Changes to a minibinder against arginine decarboxylase

Target, arginine decarboxylase (possibly a single domain of it): MYLPKKIVLTSGYGVSDTELNSFDNALINAGINDFNLVKVSSIAPKGFSFADSNFLKNLKRGTVLHCILARYTTKLEENIASAICLLKTNDIGLITEYSGACTEKYAREMVLKMAETMCSQRSLKKEEVYFTSIEYKAKKQFSTVISACILV

Starting binder, 65 residues: MKKEELIEEIIKLGKRLSDKSGESSRNPFPKEMVEDPEYFRKILGSFDKEDLEEIYELAKKFLSQ

A model of the two together, with the target as the first chain:
Amino acid sequence: MYLPKKIVLTSGYGVSDTELNSFDNALINAGINDFNLVKVSSIAPKGFSFADSNFLKNLKRGTVLHCILARYTTKLEENIASAICLLKTNDIGLITEYSGACTEKYAREMVLKMAETMCSQRSLKKEEVYFTSIEYKAKKQFSTVISACILV
Amino acid sequence: MKKEELIEEIIKLGKRLSDKSGESSRNPFPKEMVEDPEYFRKILGSFDKEDLEEIYELAKKFLSQ
């Protein structure tokens, strides 16, 4: 049984001749490459803190990291974006993600509204909102945008 | 158009986008919103009208692709 204490919010983009390598390049750009990412749902524990800038750099490569992950890959010429919202409440943190062929503004608004609904449904008190987001004007090559909330 | 009417139009567009088949079934709305109209309506209701107009135009753009 595991209760994370620290959070990292990060975003990145990547471009390549293949979908897989565009995603790998996005992980590198976001500074979360060379880990095994395990997706979890949407909850941060009460009392979380943000990890400092060197925390992930000091982990052994191949470490299993639990995360909420927004990813979107396209090979079309279009604007793509991803966003994660972490809504801190008087109890748990609520995490939402969105990605797609859209603007960063749209992605950020969507994740905020989704998190606020989750907060309202639980009758929790909203205290603070944190974001990580990115957009990229993709060309006719595989392009991936990611946003991640790492729980450690 | 009134805000409530605009919301209903957006929900209709989201469903039409979901009903398109194949890999190019691109939808700017999360699956959980499209599959639950009451939830979708609640989310959209939290936007002001100007933002809803932008969302509506985005959905129309996807539908035309």

Every structure and every change in binding described here comes from computation, not from measurement.

The first variant, P28G, is expected to hurt relative to the starting binder, which serves as the reference. It replaces a rigid loop proline with flexible glycine. Neither sequence is placed on the target with confidence, so no contact accounts for the difference.

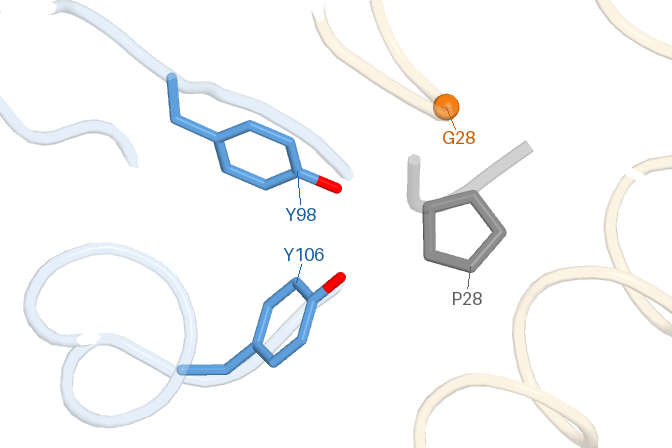
P28G beside target Y98 and Y106, with the old side chain in gray, the new one in orange and target residues in blue. Dashes in these pictures mark polar contacts in a single prediction; the text counts only contacts that most of the models share.

With S46Y+F47D+F62V, the modelled interface deteriorates. The binder gains a ring in helix 2, trades the next loop phenylalanine for a charge and loses a ring in helix 3. Its position is uncertain before and after, which leaves the cause open.

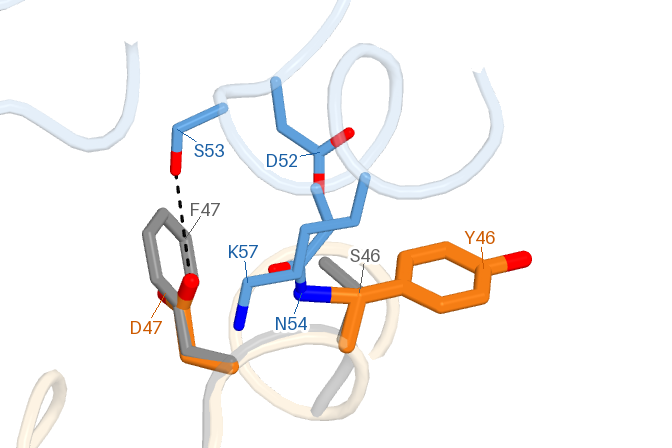
S46Y and F47D near target D52, S53, N54 and K57, with the reference laid onto the variant's pose.

R26Y+Y39L+I43D is also expected to hurt. It removes a positive charge from a loop and, in helix 2, swaps a tyrosine for leucine and a hydrophobic residue for an acid. There are still no dependable contacts to interpret.

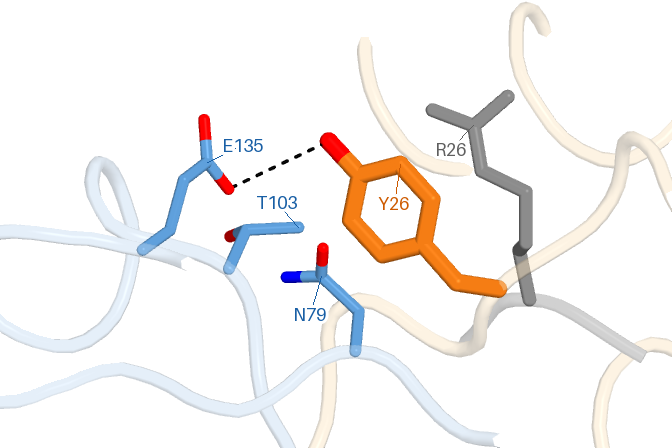
R26Y near target N79, T103 and E135, with the reference laid onto the variant's pose.

F29T makes the modelled interface deteriorate. A small polar side chain replaces a loop phenylalanine, but with no settled binding mode the result cannot be tied to a target residue.

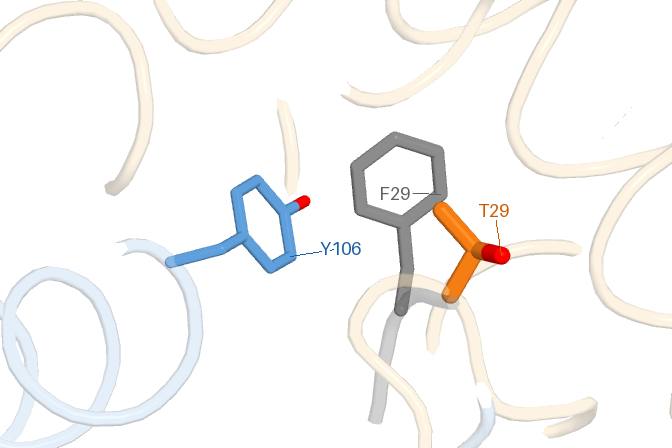
F29T beside target Y106.

The variant I43L+F47D+L58V is expected to hurt. Two conservative swaps in helices 2 and 3 accompany an aspartate at loop position 47. The placement remains unreliable, and the starting binder is still the reference.

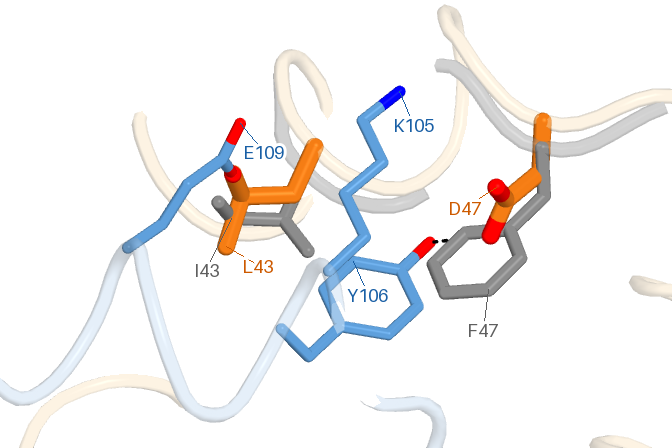
I43L and F47D near target K105, Y106 and E109, with the reference laid onto the variant's pose.

With I43V+S46L, the modelled interface improves greatly. The binder now takes a definite position, with its helix 2 against a target helix. V43 rests on target K113, M114 and T117, and L46 lies against K113. Valine is a little smaller than isoleucine, while leucine offers a nonpolar surface that serine lacks, suited to the hydrocarbon stem of a lysine. The pair plausibly lets the helices fit together, though neither change can be credited alone. This variant becomes the reference.

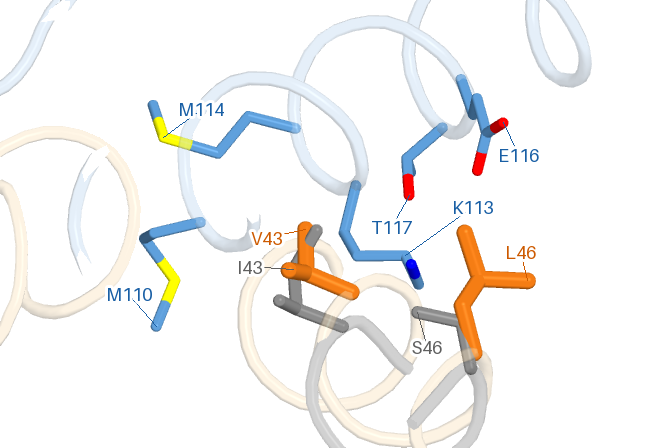
I43V and S46L with target M110, K113, M114, E116 and T117.

K42Y+F62M is expected to hurt badly. In the reference, binder K42 in helix 2 leans on target T117, and F62 in helix 3 covers A101 on a target strand. The variant has no reliable placement. Either a bulky ring at 42 or the loss of a flat ring over the small alanine could be responsible.

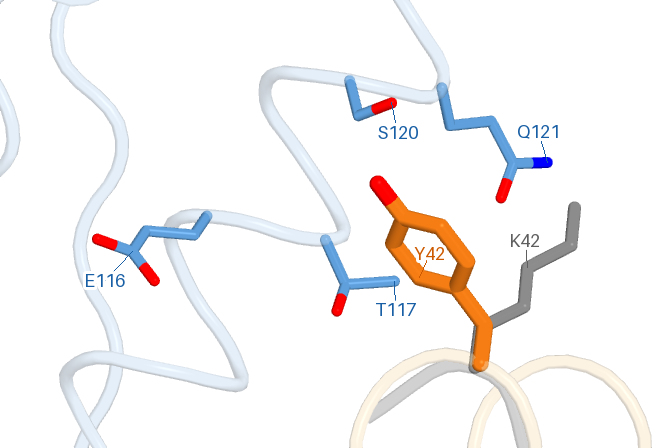
K42Y near target E116, T117, S120 and Q121, with the variant laid onto the reference pose.

F29Y+M33F makes the modelled interface deteriorate sharply. Binder F29 only grazes target Y98 and Y106 in the reference, while M33, in the same loop, nestles against target M110 and M114. The variant loses its defined position. A rigid ring may fit those methionines less easily than a flexible chain does, but the added hydroxyl at 29 could matter too.

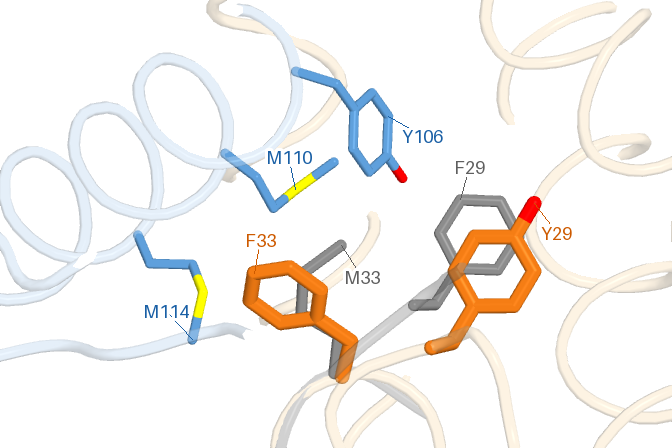
F29Y and M33F near target Y106, M110 and M114, with the variant laid onto the reference pose.

The single change S24D is expected to hurt considerably. Binder S24 sits in a loop and has no consistent contact with the target, yet the aspartate version cannot be docked with confidence. The contacts do not explain this, although the new charge might disturb the loop.

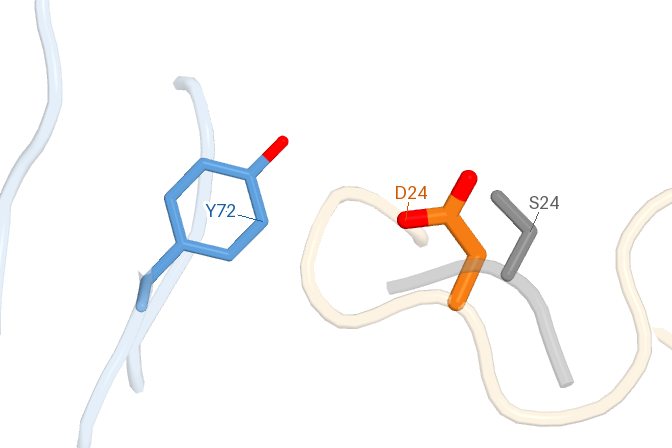
S24D near target Y72, with the variant laid onto the reference pose.

Under L46F+F47Y, the modelled interface deteriorates markedly. In the reference, binder L46 touches target K113, and F47 lies across E109, M110 and K113. Both side chains grow, and the binding mode becomes uncertain. This patch may have little room for extra bulk or for a hydroxyl.

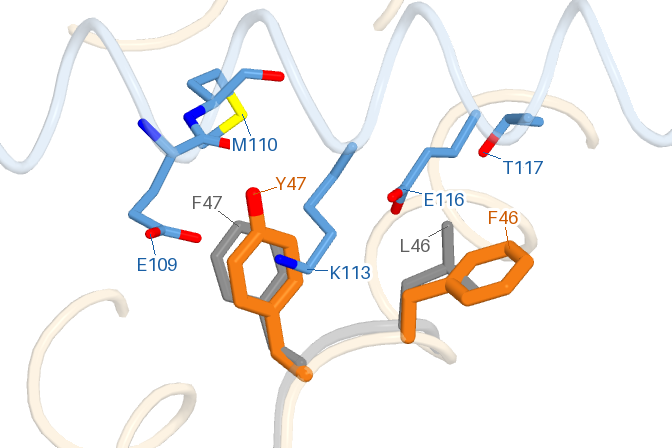
L46F and F47Y near target E109, M110, K113, E116 and T117, with the variant laid onto the reference pose.

F29M+E32Q+L58M is expected to help. Binder E32 sits close to the like-charged target E97, whereas neutral Q32 avoids that repulsion and settles against target M114. M29 skims target Y98 and Y106 as phenylalanine did, and M58 keeps leucine's contact with Y106. Elsewhere, binder F40 reaches target M110 and I55 reaches Y106, while M33 leaves M110 and M114 and K42 leaves T117. Charge relief is an attractive explanation, but it is not tested separately. All three changes enter the new reference.

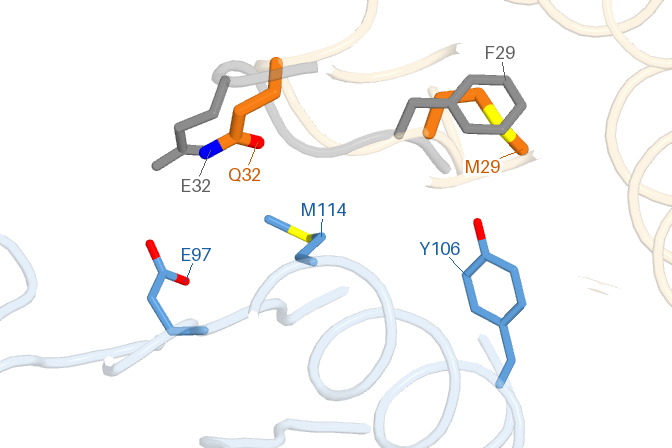
E32Q and F29M with target E97, Y106 and M114.

P30W+F40Y is expected to hurt severely. In the reference, loop residue P30 tucks among target Y98, M110 and M114, and F40 in helix 2 also meets M110. No dependable placement survives. Tryptophan may be too large for the space proline fills, and tyrosine adds a polar group near a nonpolar patch.

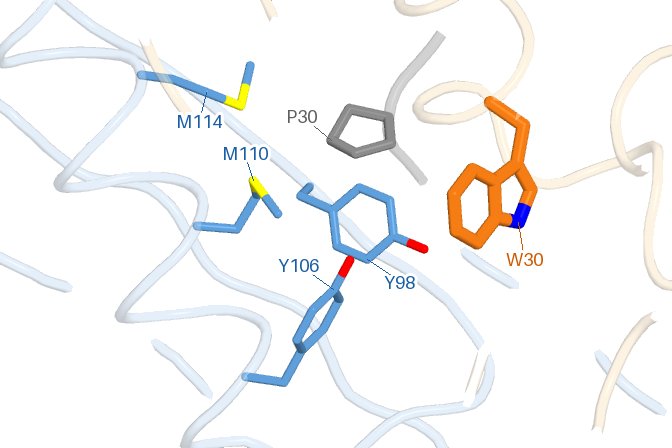
P30W near target Y98, Y106, M110 and M114, with the variant laid onto the reference pose.

With R26H+Y39T, the modelled interface deteriorates steeply. In the reference, binder R26 forms a salt bridge with target E78 and lies against L76 in a target loop. Binder Y39 hydrogen bonds to the backbone of target M114 and contacts M114, T117 and M118. The variant's position is unresolved. Histidine is shorter than arginine and mostly neutral, and threonine has much less reach than tyrosine, so either could be the cause.

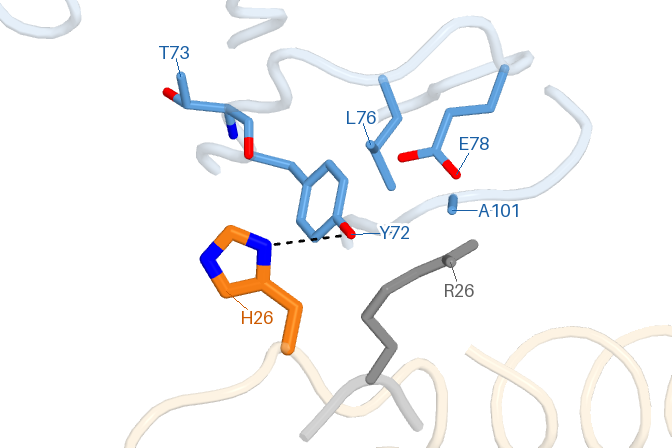
R26H with target Y72, T73, L76, E78 and A101.

R26E+Y39V+F47W is likewise expected to hurt a great deal, and its placement is unreliable. Glutamate puts a negative charge where arginine paired with target E78, valine shortens position 39, and tryptophan enlarges the ring that lay on target E109, M110 and K113. The charge reversal is a natural suspect, but it is not isolated.

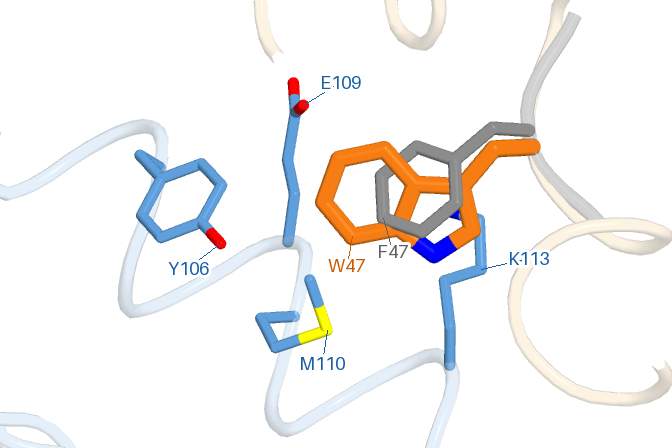
F47W near target Y106, E109, M110 and K113, with the variant laid onto the reference pose.

Q32N+F62H makes the modelled interface deteriorate, though the binder holds a defined position. The shorter N32 only brushes target M114, where glutamine sat firmly. H62 replaces phenylalanine's nonpolar contact with target A101 by a hydrogen bond to that residue's backbone. Binder M33 regains target M110 and M114, while F40 loses M110. The new hydrogen bond apparently does not make up for the packing given away.

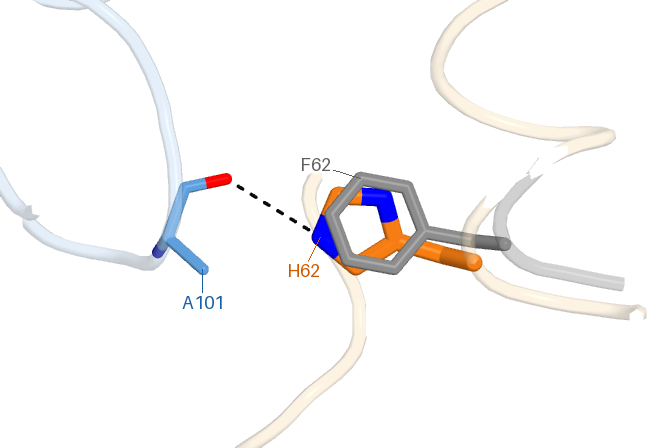
F62H beside target A101.

With Y39M alone, the modelled interface improves. Methionine keeps the contact with target T117 but gives up tyrosine's hydrogen bond and its contacts with M114 and M118. Elsewhere, the backbone of binder N27 gains a hydrogen bond to target Y98, and K42 returns to T117. A long, flexible side chain may let the binder seat better overall. The tyrosine is evidently dispensable, which strengthens the suspicion that other changes, or the shortness of threonine and valine, lay behind the two preceding results at this position. Y39M is carried into the reference.

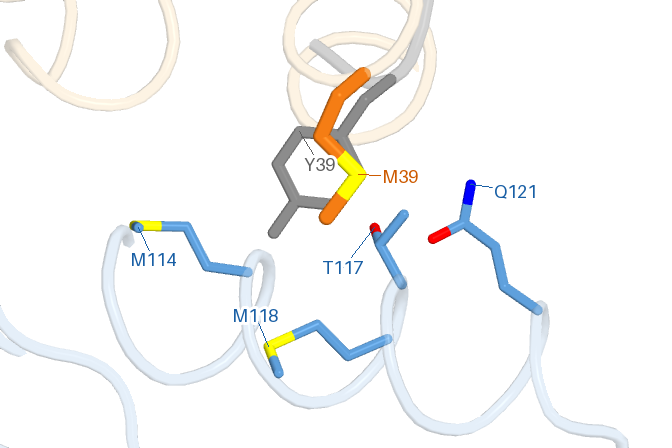
Y39M with target M114, T117, M118 and Q121.

P28W+Q32N+K42N is expected to hurt substantially. In the reference, binder P28 rests on target Y106 and hydrogen bonds to it through its own backbone. Q32 bonds to the backbone of target E97 and touches M114, and K42 lies on T117. The variant has no trustworthy position. Losing proline may reshape the loop, and both asparagines have less reach than the residues they replace.

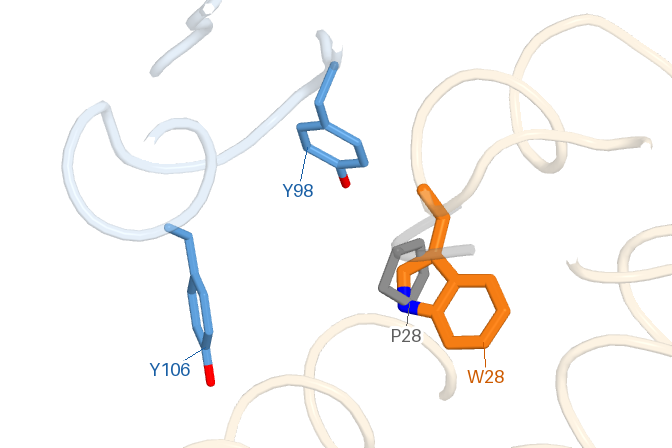
P28W beside target Y98 and Y106.

K42Q on its own makes the modelled interface deteriorate sharply. Glutamine touches target T117 just as lysine does, so the contacts do not explain the drop. Tyrosine, asparagine and glutamine all remove a positive charge here, and all appear in variants predicted to fare much worse. The charge may therefore matter, even without a modelled salt bridge.

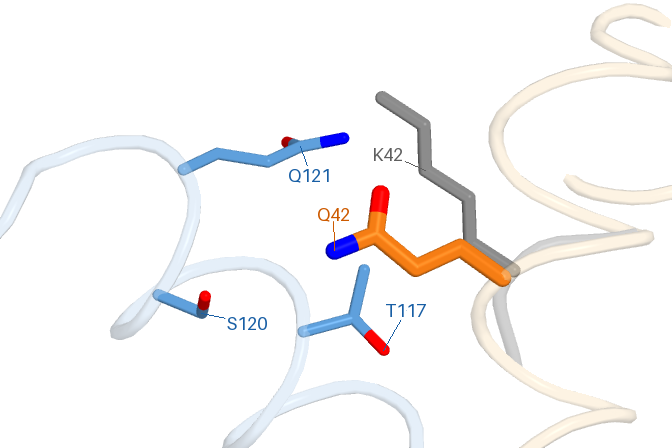
K42Q with target T117, S120 and Q121.

S24D+S25G+K42Q is expected to hurt heavily. In the reference, both binder serines lightly touch target Y72 and K42 meets T117, but the variant cannot be placed reliably. S24D and K42Q are each unfavorable alone in earlier predictions, so little can be inferred about S25G.

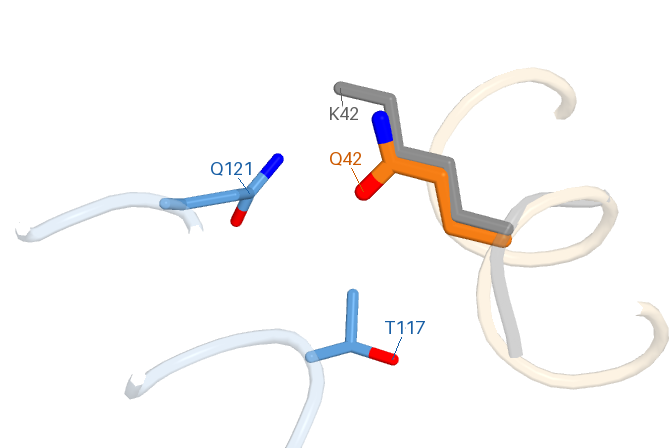
K42Q near target T117 and Q121, with the variant laid onto the reference pose.

The best design is the reference carrying F29M+E32Q+Y39M+I43V+S46L+L58M. Its modelled interface is confident and greatly improved over the start.

Final binder: MKKEELIEEIIKLGKRLSDKSGESSRNPMPKQMVEDPEMFRKVLGLFDKEDLEEIYEMAKKFLSQ

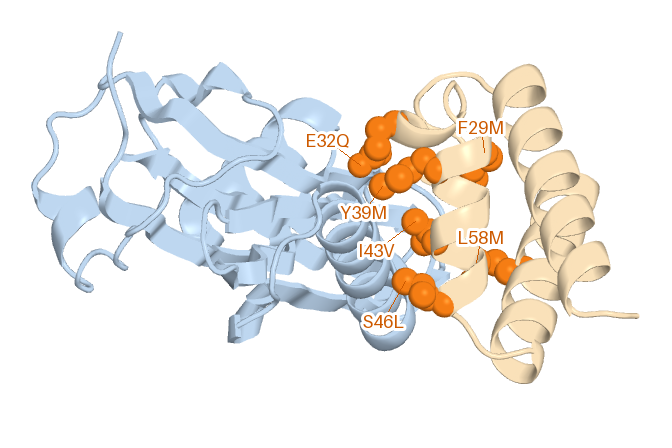
The final complex, with the target in pale blue, the binder in pale orange and the side chains that differ from the start as orange spheres.

The predictions favor a binder that covers the target helix from Y106 to T117 with moderately sized, mostly nonpolar side chains. Binder V43 and L46, introduced together in the largest step forward, meet the patch around target K113. Binder F47 and F40 extend the cover to target E109 and M110, while I55 and M58 lie on Y106 and F62 on A101. Next to target T117, the predictions prefer methionine to tyrosine at 39 and lysine to glutamine at 42, preferences that each rest on a single-change variant.

In the binder's loop, the favored arrangement has R26 paired with target E78, backbone hydrogen bonds from N27 and P28 to target Y98 and Y106, and compact P30 and flexible M33 against target M114. Position 32 appears to suit glutamine, which is neutral beside target E97 and long enough to reach M114.

The predictions argue most directly against aspartate at binder position 24 and glutamine at 42. They also discourage acids at 26 and 32, larger rings at 28, 30, 33, 46 and 47, and replacing F62, although that evidence comes from combined changes and is less certain.